# Fitting a helical minibinder to the ribosomal silencing factor RsfS

The binding site on RsfS, a bacterial ribosomal silencing factor, poses a problem of mixed chemistry. Aromatic and aliphatic side chains spread across its loops, strands and helices, interspersed with charged groups. A binder must cover the oily surface without stranding a charge away from water or a partner.

Target sequence: MTERLGQVLKALQNCLLTDIRIYDFRGFSPFFDFQILASAQNERQVHAAISHLQEGLVDEKIDHIEGLESSRWLLFDLGDILLHVLHKEEREYYQFEKLFIGREEIQVGDGTL

Starting design, an 83-residue minibinder: MSKLLKEAMKAVKDLRKEGKSGPEMFLRVVLALIIEIIMKGESKKIGQQAIKMAEEAAKKIKNKKKRKKYQKVIKKLKKEVNQ

Predicted structure:
């Protein structure tokens, strides 16, 4: 687990986001090193992630967020990390985990943080 | 890099800059995965499922010019995955 992944994970946990999954795309993707999924209980919690992530990533400007017009899915393109914050219903609808089944999952809370 | 992969990577880049709807955001993620699968020679079954999901997402793009643009790229990728 990189220090940067740990910072993002802590920020997501501080947002009270749940079902956090981290997928390792290093050596597989030319676009990014990791994709992260996180679930929100409601639309307000989805949008609250913007300020929480900005506060948690103190030395970084978050300047690429897709889905700002959406109440249900924000996509934070941090360069090496593609972070999905989804309302729980959108999480269930898109089922990204099934697309990522071939990627190694980094265990949250098994001591790698 | 093949001409097809360059075209597909450009489509992902365009969606990253210009795609603001749920279908466009989803298509961006799914197209990236299809490119990754083709480049690394992974499971044909996963690639075929990703193609199906990309086709479904593209149908929901409201702008007709954008929809046709991405459907054309998806069709080419489908041939490569099924090869």
């Amino acid at each position: 687990m990189t220090e940067r992944l740990g910072q993002v994970l802590k920020a997501l946990q501080n947002c009270l986001l749940t079902d956090i999954r981290i997928y390792d795309f290093r050596g597989f993707s030319p676009f990014f090193d990791f994709q992260i999924l996180a679930s929100a209980q409601n639309e307000r919690q989805v949008h609250a992630a913007i300020s929480h992530l900005q506060e948690g990533l103190v030395d970084e400007k978050i300047d690429h967020i897709e889905g700002l017009e959406s109440s249900r899915w924000l996509l934070f393109d941090l360069g090496d990390i593609l972070l999905h914050v989804l309302h729980k219903e959108e999480r269930e609808y898109y089922q990204f985990e099934k697309l990522f089944i071939g990627r190694e999952e980094i265990q949250v809370g098994d001591g790698t943080l | 890099m093949s001409k097809l992969l360059k075209e597909a990577m450009k489509a992902v880049k365009d969606l990253r800059k210009e795609g603001k709807s749920g279908p466009e955001m989803f298509l961006r993620v799914v197209l990236a995965l299809i490119i990754e699968i083709i480049m690394k020679g992974e499971s044909k079954k996963i690639g075929q499922q990703a193609i199906k999901m990309a086709e479904e997402a593209a149908k929901k793009i409201k702008n007709k010019k954008k929809r046709k643009k991405y459907q054309k790229v998806i069709k080419k990728l489908k041939k490569e995955v099924n090869q």

All structures and changes in binding described here are computed by a model that evaluates predicted interfaces, and none is measured. Each round mutates the running best, which is initially the starting design.

## Round 1: Gly22 to Tyr, Phe26 to Tyr, Ile35 to Tyr

All three positions lie in the binder's second helix. Gly22 grazes target Trp73 and Tyr94, Phe26 sits against those two plus Phe96 and Leu99, and Ile35 meets target Phe31. The modelled interface deteriorates sharply.

The binder docks differently, with Tyr22 hydrogen-bonded to the backbone of target Trp73, Tyr26 lacking a steady partner and Tyr35 against target Phe28 and Pro30. The added bulk may not fit the original arrangement, but no single mutation can be blamed.

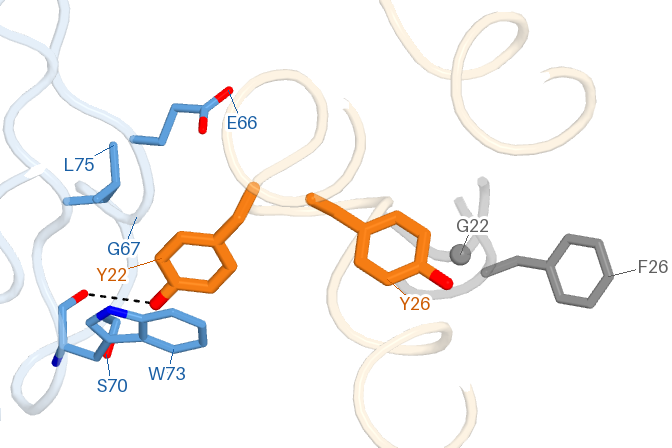
Gly22 to Tyr and Phe26 to Tyr near target Glu66, Trp73 and Leu75, with the old binder overlaid on the new pose, old side chains gray, new ones orange and target residues blue. Here and below, any dashes link polar atoms that lie close in one sampled model; some don't hold up in repeat predictions, and the text doesn't count them.

## Round 2: Arg28 to His

Binder Arg28, in helix 2, lies against target Leu75 and forms salt bridges with target Glu66 and Asp77. With histidine, the modelled interface deteriorates.

His28 makes only a hydrogen bond to target Glu66. Shorter and mostly uncharged, it probably cannot satisfy both carboxylates.

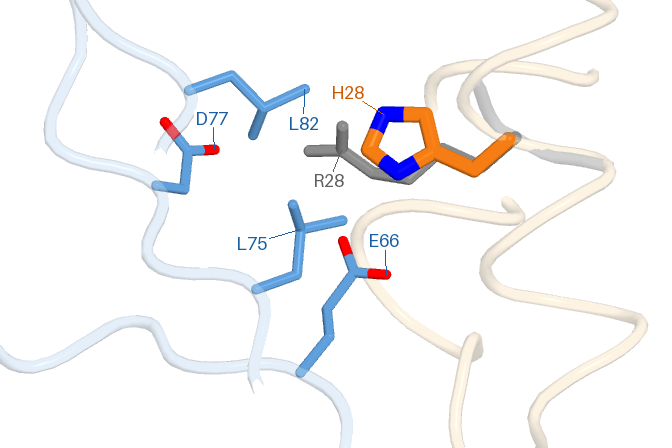
Arg28 to His beside target Glu66, Leu75 and Asp77.

## Round 3: Lys20 to Leu

Lys20, in a binder loop, only brushes target Glu69. This mutation makes the modelled interface deteriorate greatly.

Leu20 skims target Glu66, while binder Arg16 loses its hold on target His64 and binder Arg28 its packing against Glu66. The effect may be indirect, since the loop residue's own contacts do not explain it.

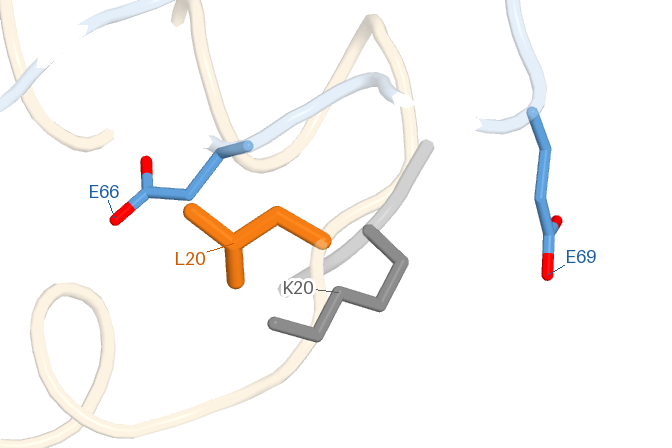
Lys20 to Leu near target Glu66 and Glu69.

## Round 4: Val12 to Trp, Met25 to Trp, Ile37 to Met

Val12, in binder helix 1, touches target Phe31. In helix 2, Met25 covers target Glu66, Gly67 and Trp73, and Ile37 grazes target Phe28. The modelled interface deteriorates markedly.

Trp12 still meets target Phe31, Trp25 lies against target Glu66 and Asp77, and Met37 reaches target Leu99. The binder shifts, and its Arg16 leaves target His64. Two large rings may force this displacement, although the mutations' effects cannot be separated.

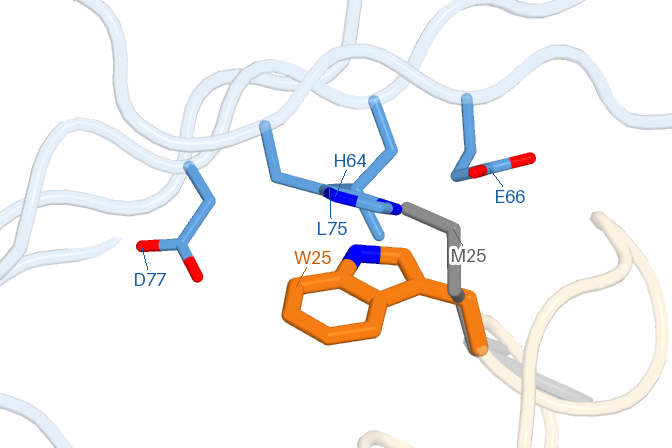
Met25 to Trp near target His64, Glu66 and Asp77, with the old binder overlaid on the new pose.

## Round 5: Val29 to Gly, Ala32 to Arg, Ile35 to Val

Along binder helix 2, Val29 nestles among target His84, Phe96 and Phe100, while Ala32 and Ile35 touch target Phe31. A large deterioration of the modelled interface follows.

The binder can no longer be placed reliably. Glycine removes packing and tends to weaken helices, and arginine brings bulk and charge to a small nonpolar position. Either could contribute, but none of the three mutations is tested alone.

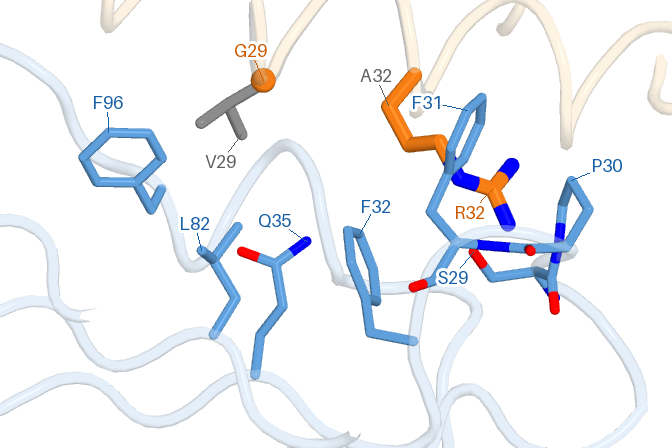
Val29 to Gly and Ala32 to Arg near target Phe31, Phe32 and Phe96, with the variant overlaid on the earlier pose.

## Round 6: Leu33 to Val

Leu33, in binder helix 2, contacts target Phe28 and Leu99. The modelled interface is essentially unchanged.

Val33 touches target Leu99 and Phe100, apparently trading one hydrophobic contact for another. The mutation is not kept.

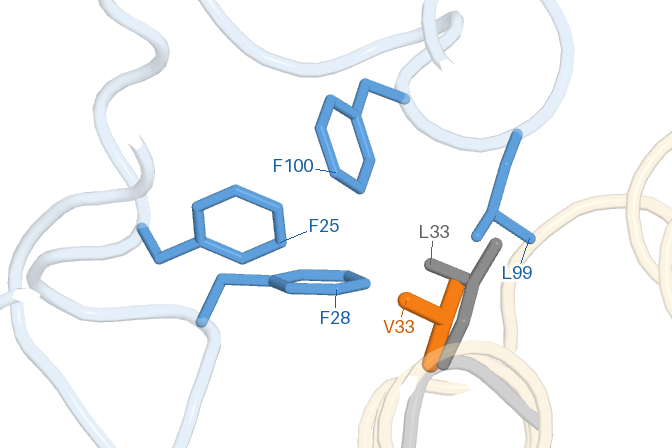
Leu33 to Val among target Phe28, Leu99 and Phe100.

## Round 7: Arg28 to Thr

Threonine replaces the binder arginine that bridges target Glu66 and Asp77. The modelled interface deteriorates severely.

Thr28 has no consistent contact, and binder Arg16 moves from target His64 to the backbones of target Phe31 and Gly79. Together with the histidine result, this suggests that position 28 needs reach and positive charge.

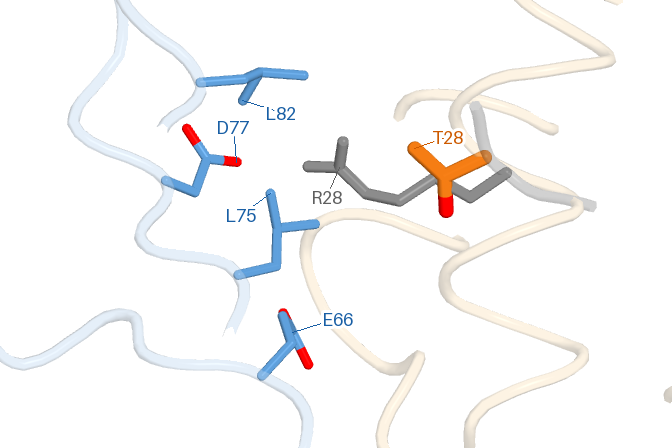
Arg28 to Thr beside target Glu66, Leu75 and Asp77.

## Round 8: Gly22 to Ile

Gly22, early in binder helix 2, scarcely reaches target Trp73 and Tyr94. The modelled interface holds level.

Ile22 rests on target Ser70 and Trp73, but binder Lys60 loses its hydrogen bond to target Tyr93. Gain and loss may cancel, and glycine stays.

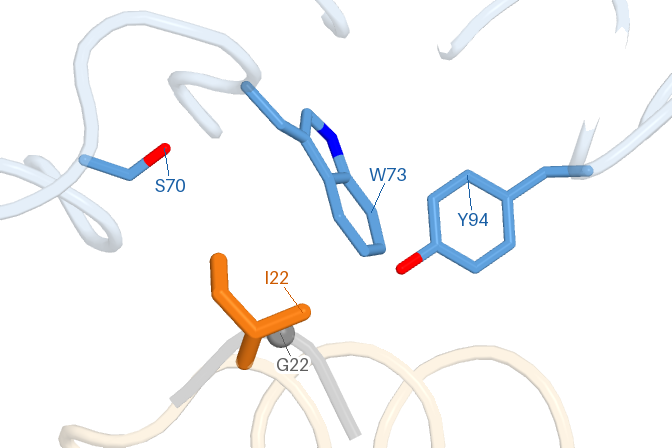
Gly22 to Ile near target Ser70, Trp73 and Tyr94.

## Round 9: Glu36 to Val

Glu36, in binder helix 2, lies against target Phe25 and Phe28 and hydrogen-bonds to target Ser29. Little changes in the modelled interface.

Val36 covers the target loop from Phe28 to Phe31, while binder helix 1 loses some contacts. The hydrogen bond seems replaceable by packing, but the mutation is not carried forward.

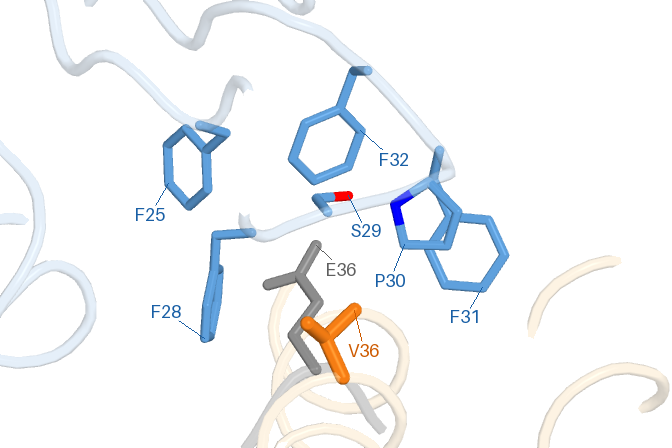
Glu36 to Val beside target Phe28, Ser29, Pro30 and Phe31.

## Round 10: Leu33 to Ile

The binder leucine touching target Phe28 and Leu99 becomes its isomer. The modelled interface neither improves nor deteriorates appreciably.

Ile33 meets target Phe25 and Phe100 instead. As with valine, this broad hydrophobic patch seems to accept another shape without preferring it.

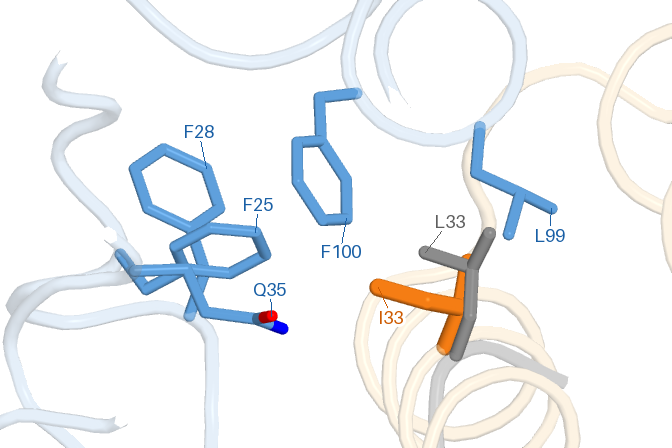
Leu33 to Ile among target Phe25, Phe28, Leu99 and Phe100.

## Round 11: Lys20 to Arg

Arginine replaces the binder loop lysine that brushes target Glu69. The modelled interface fares about the same.

Arg20 touches that glutamate just as lightly. The contrast with leucine suggests that a positive or water-loving side chain suits this loop.

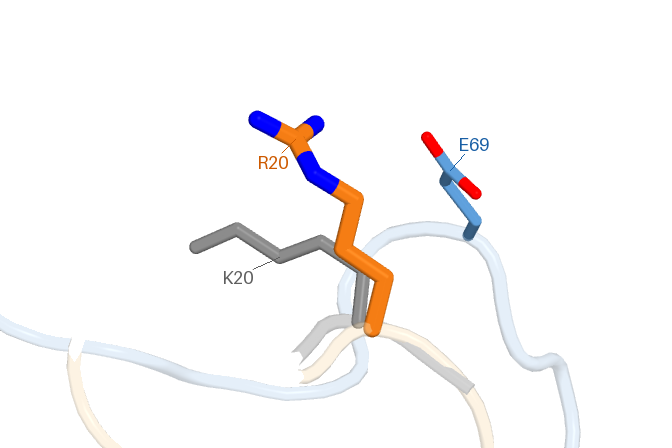
Lys20 to Arg near target Glu69.

## Round 12: Ile35 to Glu

Ile35, in binder helix 2, leans on target Phe31. With glutamate, the modelled interface deteriorates steeply.

No dependable docking arrangement emerges. A likely cause is the cost of stripping water from a carboxylate beside a nonpolar ring.

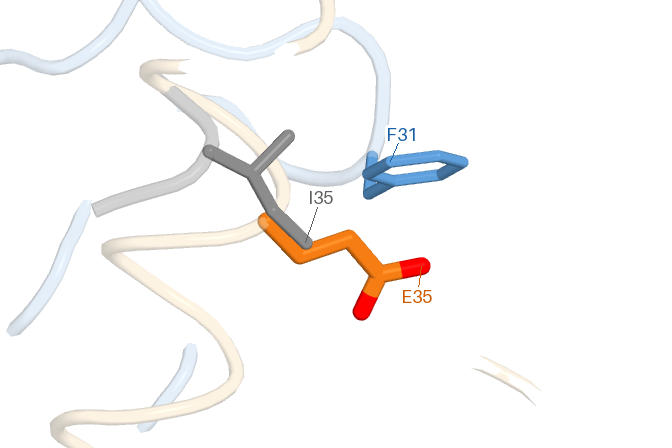
Ile35 to Glu beside target Phe31.

## Round 13: Phe26 to Met

The running best is still the starting design, whose Phe26 contacts target Trp73, Tyr94, Phe96 and Leu99. The modelled interface improves, and this variant becomes the running best.

Met26 retains the aromatic partners, and neighboring binder Met25 gains target Leu74 and Leu75. A flexible thioether probably fits among the rings more easily than a rigid phenyl group.

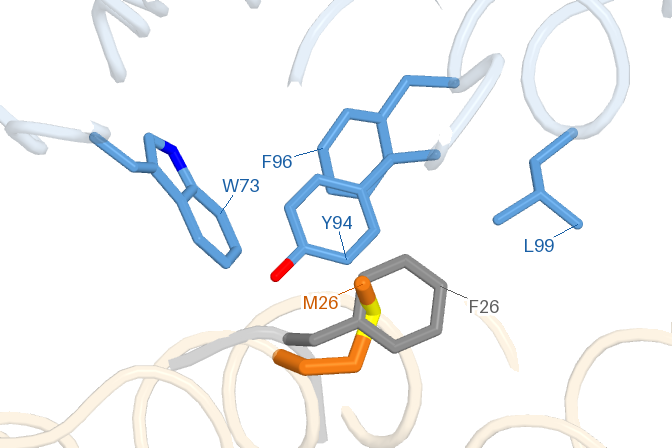
Phe26 to Met among target Trp73, Tyr94, Phe96 and Leu99.

## Round 14: Leu33 to Arg, Ile35 to Val, Glu36 to Gly

In binder helix 2, Leu33 touches target Phe28 and Leu99, Ile35 touches target Phe31, and Glu36 meets target Phe25, Phe28 and Ser29. Together the mutations improve the modelled interface, and all three are kept.

Arg33 runs along target Phe25 and Leu99 and hydrogen-bonds to the backbones of target Leu99 and Ile101, despite the nearby positive charge of target Arg103. Val35 contacts target Pro30 and Phe31, while Gly36 hardly touches the target. Arginine's combination of an oily stem and a polar tip may explain the gain, but the credit belongs to the set.

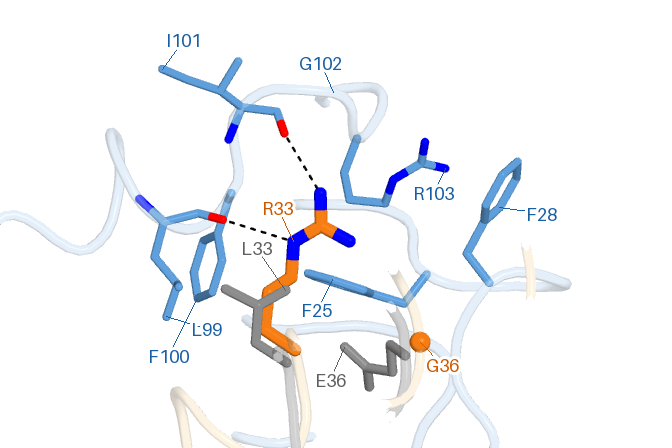
Leu33 to Arg and Glu36 to Gly near target Phe25, Phe28, Leu99, Ile101 and Arg103.

## Round 15: Lys40 to His

Lys40, late in binder helix 2, rests on target Phe28. The modelled interface stays about level.

His40 keeps that contact and hydrogen-bonds to the backbone of target Gly27. A bond at this edge may be worth little more than one to water, and lysine remains.

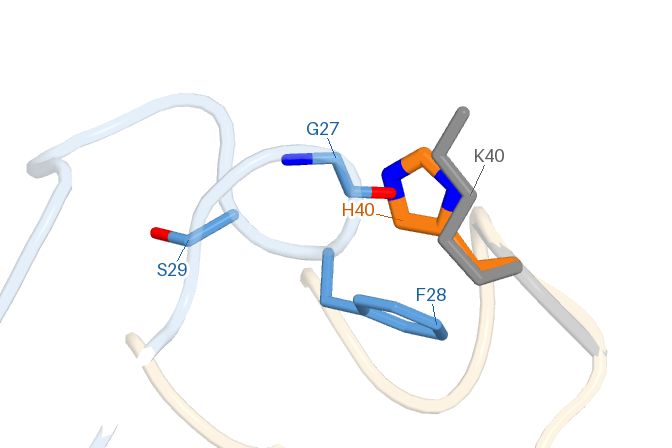
Lys40 to His beside target Gly27, Phe28 and Ser29.

## Round 16: Met25 to Leu

Met25, in binder helix 2, covers target Glu66, Gly67 and Trp73. The exchange leaves the modelled interface much as it was.

Leu25 contacts target Glu66, Trp73 and Leu75. A similarly sized hydrophobic group appears to serve equally well, and methionine is retained.

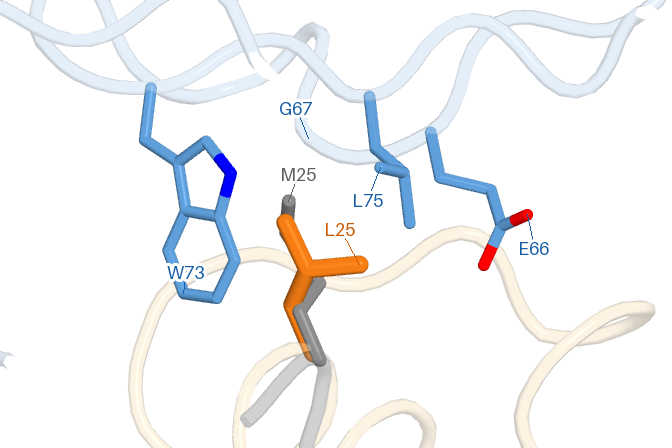
Met25 to Leu near target Glu66, Gly67, Trp73 and Leu75.

## What RsfS asks of a binder

The overall best comes from round 14 and carries Phe26 to Met, Leu33 to Arg, Ile35 to Val and Glu36 to Gly. Its modelled interface is confidently predicted and greatly improved over the start.

Final design: MSKLLKEAMKAVKDLRKEGKSGPEMMLRVVLARIVGIIMKGESKKIGQQAIKMAEEAAKKIKNKKKRKKYQKVIKKLKKEVNQ

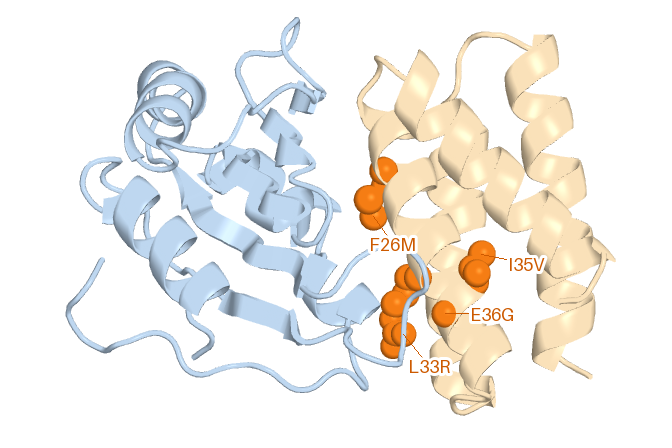
The final complex, with the target pale blue, the binder pale orange and side chains that differ from the start as orange spheres.

The predictions favor an interface carried by binder helix 2. They prefer medium-sized hydrophobic side chains at positions 25 and 26 beside target Trp73, with methionine ahead of phenylalanine at 26. Compact nonpolar residues at binder positions 29, 32 and 35 fit against the target's phenylalanines. Position 33 accepts several aliphatic shapes, but the best combination has arginine reaching the target backbone, accompanied by binder Val35 and Gly36.

Near target Glu66 and Asp77, the predictions favor long, positive side chains: binder Arg28 bridges both acids, Arg16 of helix 1 also pairs with Asp77, and loop position 20 takes lysine or arginine. They disfavor shortening binder Arg28, leucine at 20 and glutamate at 35. Less certainly, because the mutations come in groups, they also disfavor adding several bulky rings at once or combining glycine at 29 with arginine at 32.